# Redesigning a minibinder for a PadR-like regulator

The target is a PadR-like family transcriptional regulator from Bacillota.

Target sequence: MNAGPNRPPEAELALLLQTHTEKLIWPCLLFLLYRKPAHGYELIQSLNRMDLPEGEADPATIYRNLRRMEEEELVTSRWEAGPSGPARRLYHLTPAGKQALHLFAHLLREKKEKMEQFLRQYRELFPAGPAENGKEGE

Starting binder sequence: SDDEEREERDLELFEFMVEDLVEYVKYLQRSGSVAVTIAQARAYLRMMLRHLRHFVKDPERYRRLAAVGRERLRELLAEVRRAQ

Structure prediction before any mutation:
């Protein structure tokens, strides 16, 4: 059986990222690393301050995702010497990770637009339950 | 159960930390002396255990994992000394 043609790199990335739009761990980790390089512990604290819709992410989950993102070359890491302690693993965003961050923003916007479309259609079918304040008109 | 799930996550976190310790020791061996490797690996374990204490809520589980971590470092450092 002939193998199909290789998928363009952009299409493969988009397919991978689609599996990570239900939870926000990947886009938020890329966002945090875009702002600055960070250690795993710092990323755990920063994510938990962002009040993700899936709730508090445990450290094992965050480290597992960072390992996967490094395998996908979206992030990279190296040992960084500390001023008064041992070196710690410092994560950096790669150029591919920056591209993935922008693609996540696009994918999430598309998902939001589809949900808004459904809600508009729902309101057309069931207008008898109107919002009392009217400030949510869309 | 909830306790069983928490135990599994605590173990997964600990295993990740031990893997990181092993990788750090190998990194130190490539770039430093045996004395530096030993000193830095011990400092790393202390930091690792501080973080583990923060995340592992069950005091008995923490103590057991910490003991395993100290034993793993002992084994790693014995290997470092033999490679000298």
């Amino acid at each position: 059986m002939n193998a199909g043609p290789n998928r363009p790199p952009e299409a493969e990335l988009a397919l991978l990222l689609q599996t990570h739009t239900e939870k926000l761990i990947w886009p938020c980790l890329l966002f945090l690393l875009y702002r600055k390089p960070a250690h795993g512990y710092e990323l755990i604290q920063s994510l938990n301050r962002m009040d993700l819709p899936e709730g508090e992410a445990d450290p094992a989950t965050i480290y597992r995702n960072l390992r996967r993102m490094e395998e996908e070359e979206l992030v990279t890491s190296r040992w960084e010497a500390g001023p008064s302690g041992p070196a710690r693993r410092l994560y950096h965003l790669t150029p591919a990770g920056k591209q993935a961050l922008h693609l996540f923003a696009h994918l999430l916007r598309e998902k939001k637009e589809k949900m808004e479309q459904f809600l508009r259609q729902y309101r057309e079918l069931f207008p008898a339950g109107p919002a009392e304040n009217g400030k949510e008109g869309e | 159960s909830d306790d069983e799930e928490r135990e599994e996550r605590d173990l997964e976190l600990f295993e990740f930390m031990v893997e990181d310790l092993v990788e750090y020791v190998k990194y130190l061996q490539r770039s430093g002396s045996v004395a530096v490797t030993i000193a830095q690996a011990r400092a790393y374990l202390r930091m690792m255990l501080r973080h583990l204490r923060h995340f592992v809520k069950d005091p008995e589980r923490y103590r057991r994992l910490a003991a395993v971590g100290r034993e793993r470092l002992r084994e790693l450092l014995a290997e470092v000394r033999r490679a000298q």

All structures and outcomes here are computed rather than measured, so they are plausible but unverified predictions.

## Round 1: E19→P and Y24→H

Let's talk about E19→P and Y24→H, both in the binder's first helix. E19 forms a salt bridge with target R67, while Y24 rests against target W79, P86 and A87 and hydrogen-bonds to the backbone of A87.

The pair is predicted to hurt binding badly, so the starting design remains the running best. No reliable bound structure emerges. Proline probably disrupts the helix as well as removing a charge, and histidine may not match tyrosine's reach.

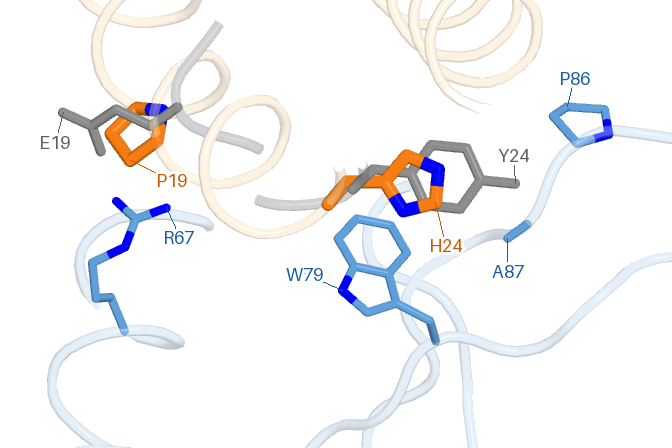
Y24→H and E19→P near target R67, W79, P86 and A87, with old side chains in gray, new ones in orange and target residues in blue. Here and below, any dashes link polar atoms that lie close in one sampled model; only those that persist from model to model count as bonds in the text.

## Round 2: E12→W and H51→Y

Binder E12, in helix 1, touches target A60 and pairs with target R64. H51, in helix 2, leans on target Y41.

Predicted affinity declines steeply from the running best, and the binder's placement becomes uncertain. Trading a salt bridge for a bulky ring could be responsible, though the two substitutions cannot be judged separately.

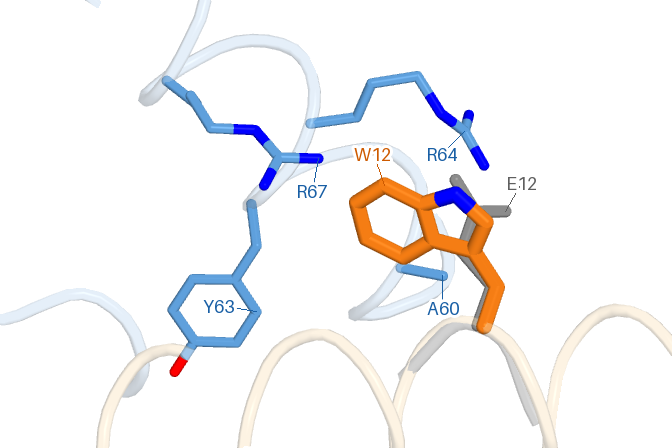
E12→W beside target A60, Y63, R64 and R67.

## Round 3: R9→V and E19→L

Both original helix 1 residues meet opposite charges: R9 pairs with target D58, and E19 with target R67.

With valine and leucine in their places, the binder is expected to hold the target far less avidly. It finds no convincing orientation, plausibly because hydrocarbon side chains cannot replace those salt bridges.

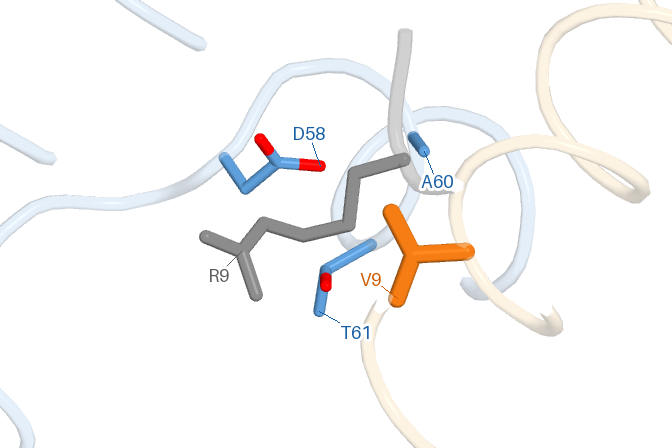
R9→V near target D58, A60 and T61.

## Round 4: E12→D and F55→I

E12→D shortens the binder's acidic partner for target R64. F55→I replaces a helix 2 ring nestled against target Y41, I44 and P59.

When it comes to this pair, modelled binding gets much worse, with no dependable complex to inspect. Charge and hydrophobic character are preserved, which suggests that reach or shape matters too.

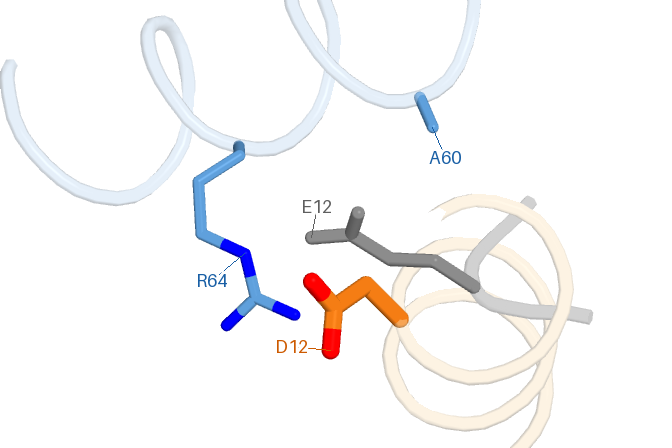
E12→D with target A60 and R64.

## Round 5: Y27→F and A43→G

Binder Y27, in helix 1, lies against target W79, and A43, in helix 2, meets target P86.

If both substitutions are introduced, the predicted verdict is impaired binding. F27 still contacts W79, but G43 only grazes P86. Losing alanine's methyl group may loosen the packing, and glycine's flexibility may destabilize the helix.

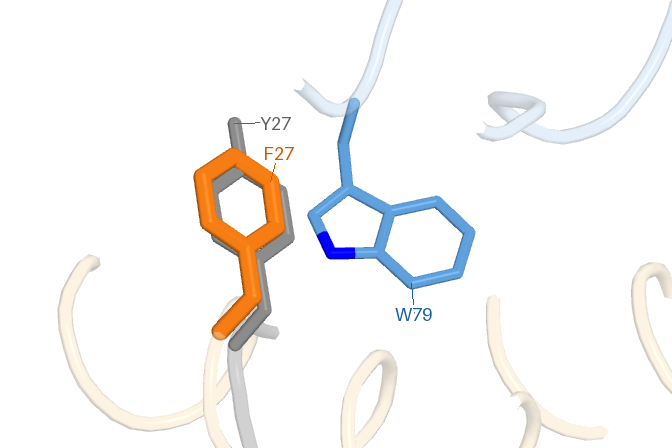
Y27→F next to target W79.

## Round 6: L13→P and Y24→G

Consider L13→P and Y24→G in helix 1. L13 fits against target P59, A60 and Y63, while Y24 covers target W79 and the loop residues P86 and A87.

The computed effect is a heavy loss of binding, and the new contacts cannot be trusted. Proline lacks the backbone NH that a helix uses for hydrogen bonding, and glycine has no side chain to pack, so either could be costly.

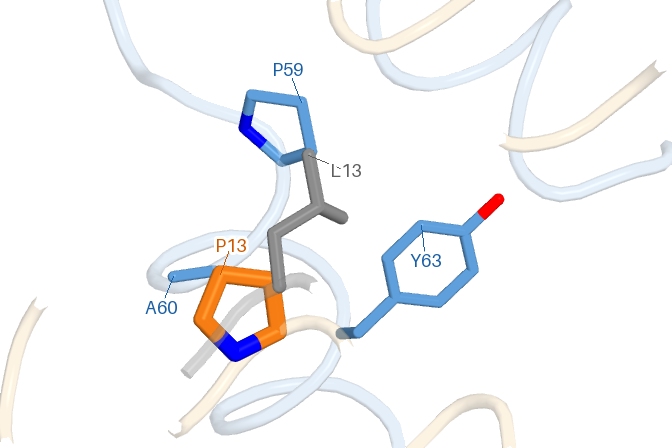
L13→P near target P59, A60 and Y63.

## Round 7: L13→I and Y44→F

L13→I reshapes the binder side chain facing target P59, A60 and Y63. Y44→F removes the hydroxyl from a helix 2 ring touching target W79 and P86.

The affinity prediction is a sharp decline from the running best, still the starting design. No clear binding mode remains to explain it. Isoleucine's branch near the backbone may fit poorly, or the hydroxyl may matter more than its contacts suggest.

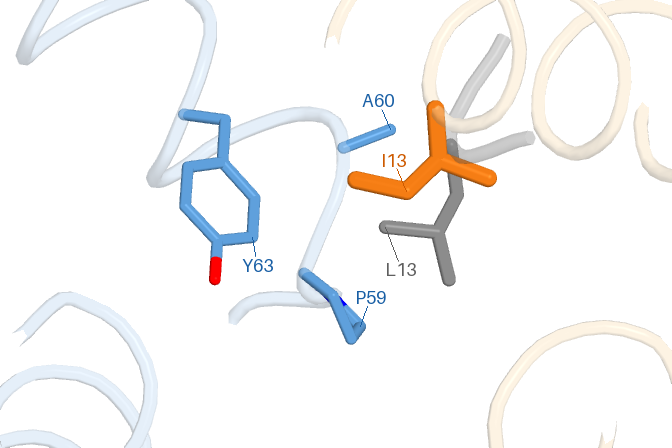
L13→I beside target P59, A60 and Y63.

## Round 8: F16→H and H51→E

Binder F16, in helix 1, sits against target Y63 and R67. In helix 2, H51 contacts target Y41.

With F16→H and H51→E, the binder is predicted to grip more avidly, and this becomes the running best. H16 keeps the contact with Y63 but gives up R67, while E51 gains a salt bridge to target R88. That charge pairing is a likely source of the gain, although neither substitution is tested alone.

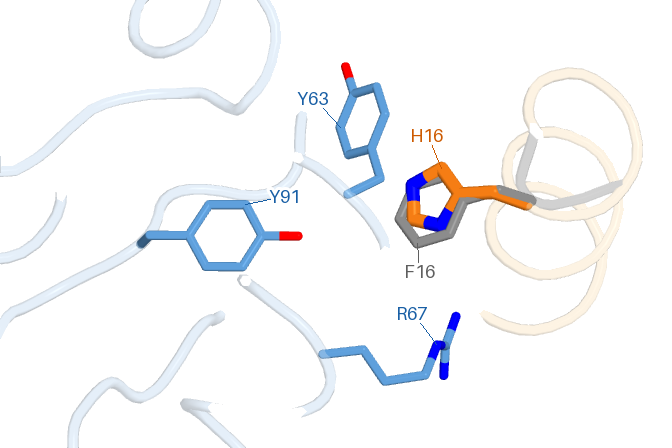
F16→H with target Y63, R67 and Y91.

## Round 9: D20→S and E23→Q

These substitutions neutralize two helix 1 acids. D20 touches target W79 and pairs with target R89, while E23 now bridges to target R67 and R89.

For this combination, predicted binding gets far worse. S20 only brushes W79, Q23 offers R89 just a hydrogen bond, and binder H54 loses contact with target Y41. Neutral polar groups seem poor stand-ins for acids beside these arginines.

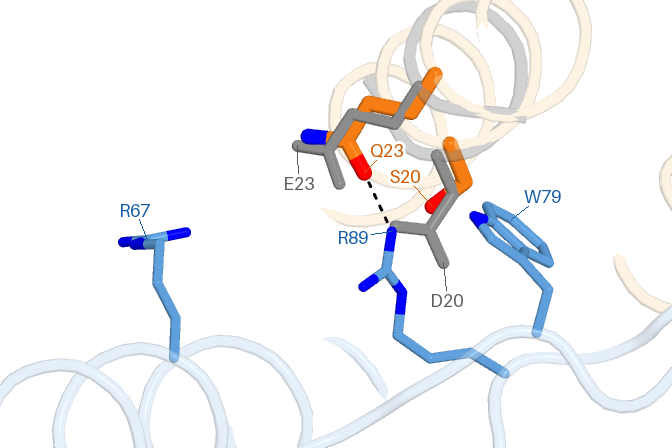
E23→Q and D20→S near target R67, W79 and R89.

## Round 10: E12→Q and Y24→A

Binder E12 meets target A60 and R64. Y24 lies against target W79 and A87, hydrogen-bonding to the latter's backbone.

Introduce glutamine and alanine, and the computed verdict is severe impairment, with no credible bound arrangement. Glutamine keeps glutamate's length without its charge, and alanine removes the ring, so both electrostatics and packing probably suffer.

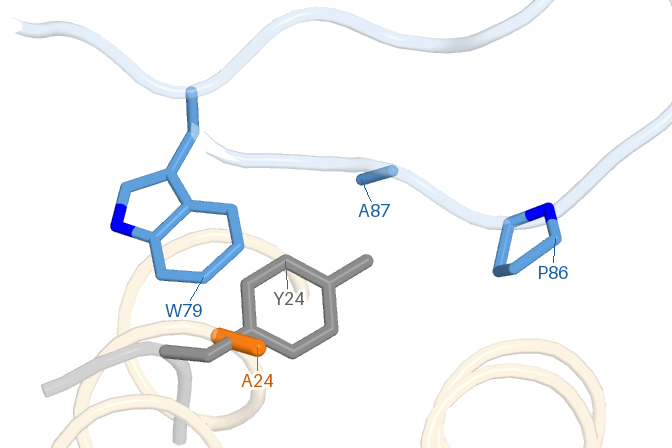
Y24→A beside target W79, P86 and A87.

## Round 11: Y24→V and F55→M

Let's look at replacing two binder rings with valine and methionine. Y24 contacts target W79 and A87, and F55 spans target Y41, I44 and P59.

The change hurts modelled binding. V24 retains W79 but loses the packing and hydrogen bond with A87, and M55 keeps only P59. Binder E23 picks up target W79 and binder Y27 picks up target A87, apparently too little to compensate.

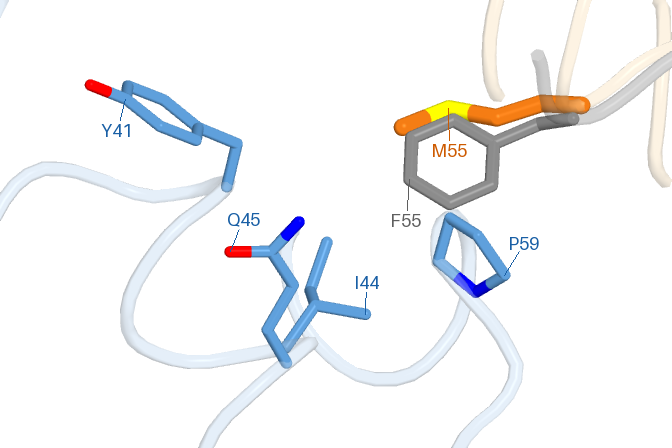
F55→M among target Y41, I44, Q45 and P59.

## Round 12: R9→H and L13→Y

Early in helix 1, binder R9 forms a salt bridge with target D58, and L13 covers target P59, A60 and Y63.

Expected affinity falls below that of the running best. Y13 keeps leucine's partners, but H9 merely skims target D58 and A60. The lost salt bridge is the likelier cause, since histidine is shorter than arginine and mostly uncharged.

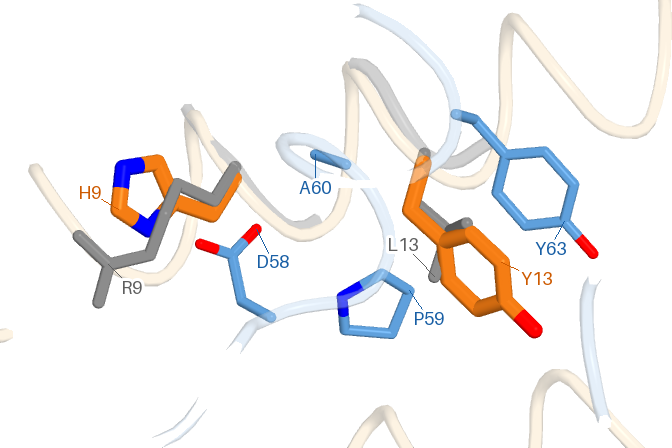
L13→Y and R9→H near target D58, P59, A60 and Y63.

## Round 13: E51→V and F55→W

In helix 2, binder E51 pairs with target R88, and F55 occupies the patch formed by target Y41, I44 and P59.

With valine and tryptophan, the binder is predicted to attach far less avidly and cannot be placed with confidence. Valine has no charge to offer R88, and tryptophan may be too large for the patch.

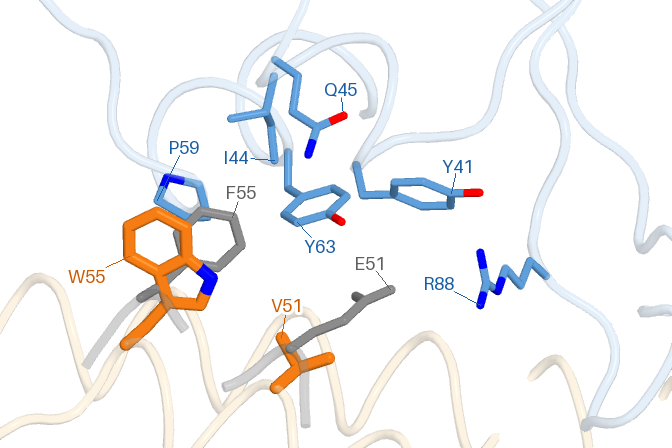
F55→W and E51→V with target Y41, I44, P59 and R88.

## Round 14: E23→D and H54→D

Binder E23 reaches from helix 1 to target R67 and R89. H54, in helix 2, rests on target Y41.

When it comes to these aspartates, computed binding gets better, and both join the running best. D23 keeps the salt bridge to R89 but not R67, while D54 stays against Y41 and adds a hydrogen bond to it. That bond may contribute, as may extra negative charge facing an arginine-rich site.

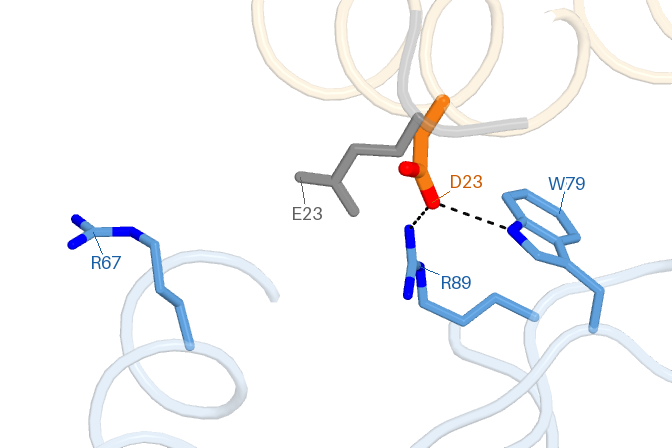
E23→D beside target R67, W79 and R89.

## Round 15: H16→Y and F55→L

Binder H16 contacts target Y63, and F55 still sits against target Y41, I44 and P59.

If tyrosine and leucine are introduced, the predicted verdict is improvement, and both carry forward. Y16 spreads across target Y63, R64 and R67, and its backbone hydrogen-bonds to R67. Binder D20 also gains a salt bridge to R67. The larger ring plausibly fills this surface better, while L55 preserves phenylalanine's contacts with less bulk, but their separate contributions are unknown.

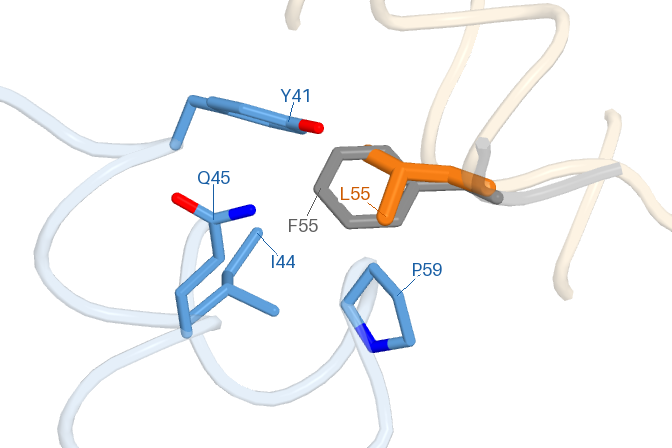
F55→L among target Y41, I44, Q45 and P59.

## Round 16: Y16→Q and M47→D

Let's turn to Y16→Q and M47→D. Binder Y16 lies across target Y63, R64 and R67, and M47, in helix 2, touches target P86 and R88.

The pair is expected to hurt binding greatly. Q16 makes only glancing contacts, and D47 keeps P86 but forms no salt bridge with R88. Lost packing is the probable cause, and aspartate may be too short to exploit the nearby arginine.

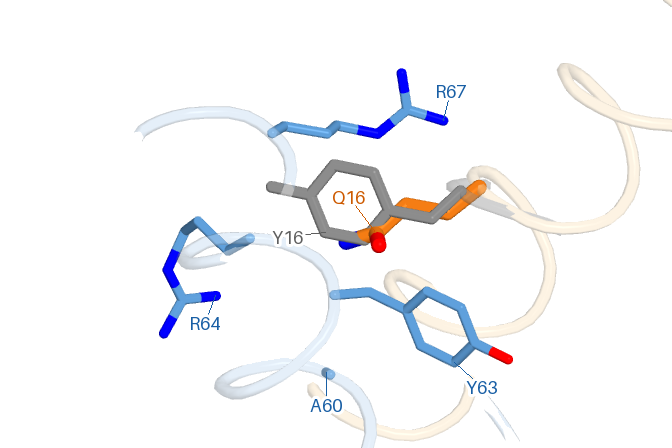
Y16→Q near target A60, Y63, R64 and R67.

## Round 17: D23→W and Q40→I

Binder D23 pairs with target R89, whereas Q40, in helix 2, scarcely reaches target P86.

Predicted affinity drops far below the running best, leaving the bound geometry in doubt. Tryptophan removes an acid and may crowd the target's strands, though a contribution from isoleucine cannot be excluded.

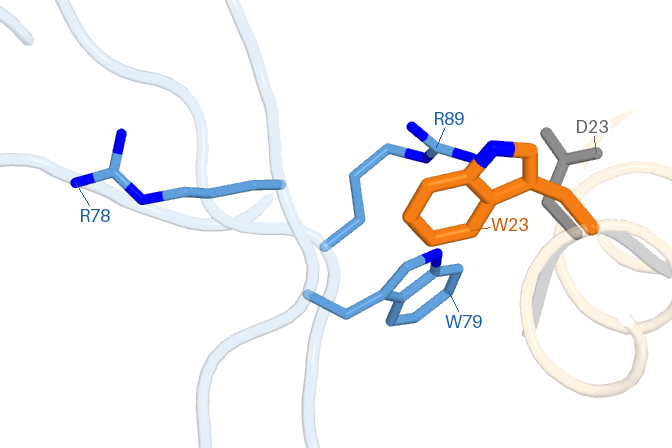
D23→W, laid onto the earlier design's pose, with target R78, W79 and R89.

## Round 18: E51→R and L55→I

In helix 2, binder E51 touches target Y41 and pairs with target R88. L55 contacts target Y41, I44 and P59.

With arginine and isoleucine, the modelled binder holds on much less avidly. R51 still touches Y41 but brings a positive charge close to R88, and I55 retains only P59. Binder D54 loses its hold on Y41, and binder Y16 loses its backbone hydrogen bond to target R67. Repulsion and poorer packing probably combine to shift the interface.

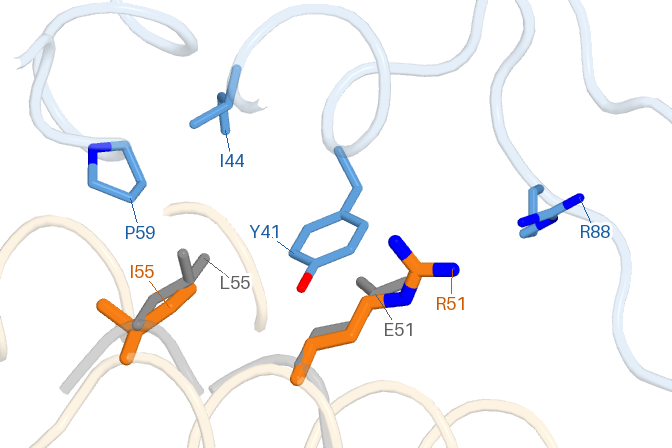
L55→I and E51→R beside target Y41, I44, P59 and R88.

## The final design

The overall best is the design from round 15, predicted to bind far better than the start and with a confidently modelled interface. Its net substitutions are F16→Y, E23→D, H51→E, H54→D and F55→L.

Final binder sequence: SDDEEREERDLELFEYMVEDLVDYVKYLQRSGSVAVTIAQARAYLRMMLRELRDLVKDPERYRRLAAVGRERLRELLAEVRRAQ

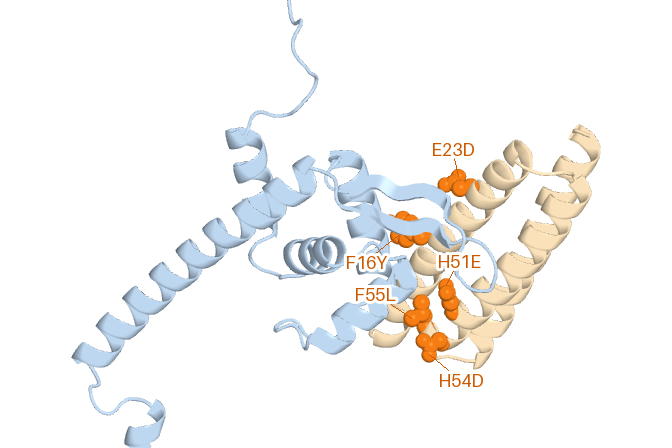
The final complex, with the target in pale blue, the binder in pale orange and side chains that differ from the start as orange spheres.

## What this target wants

The predictions favor acids facing the target's arginines: binder E12 for R64, E19 and D20 for R67, D20 and D23 for R89, and E51 for R88. Binder R9 supplies the opposite pairing with target D58, and D54 offers a hydrogen bond to target Y41.

They also favor well-fitted packing. Tyrosine at binder position 16 covers target Y63 and the neighboring arginines, while binder Y24, Y27, Y44 and M47 cover the region around target W79 and the P86–A87 loop. Leucine suits binder position 13, against target P59, A60 and Y63, and position 55, against target Y41, I44 and P59.

Because substitutions come in pairs, individual preferences remain inferences. Still, the predictions argue against proline or glycine in the binder's helices, neutralizing or reversing its paired charges, and shrinking Y24. Even conservative swaps deserve caution: every variant with aspartate at position 12, or isoleucine at 13 or 55, is predicted to bind much more weakly.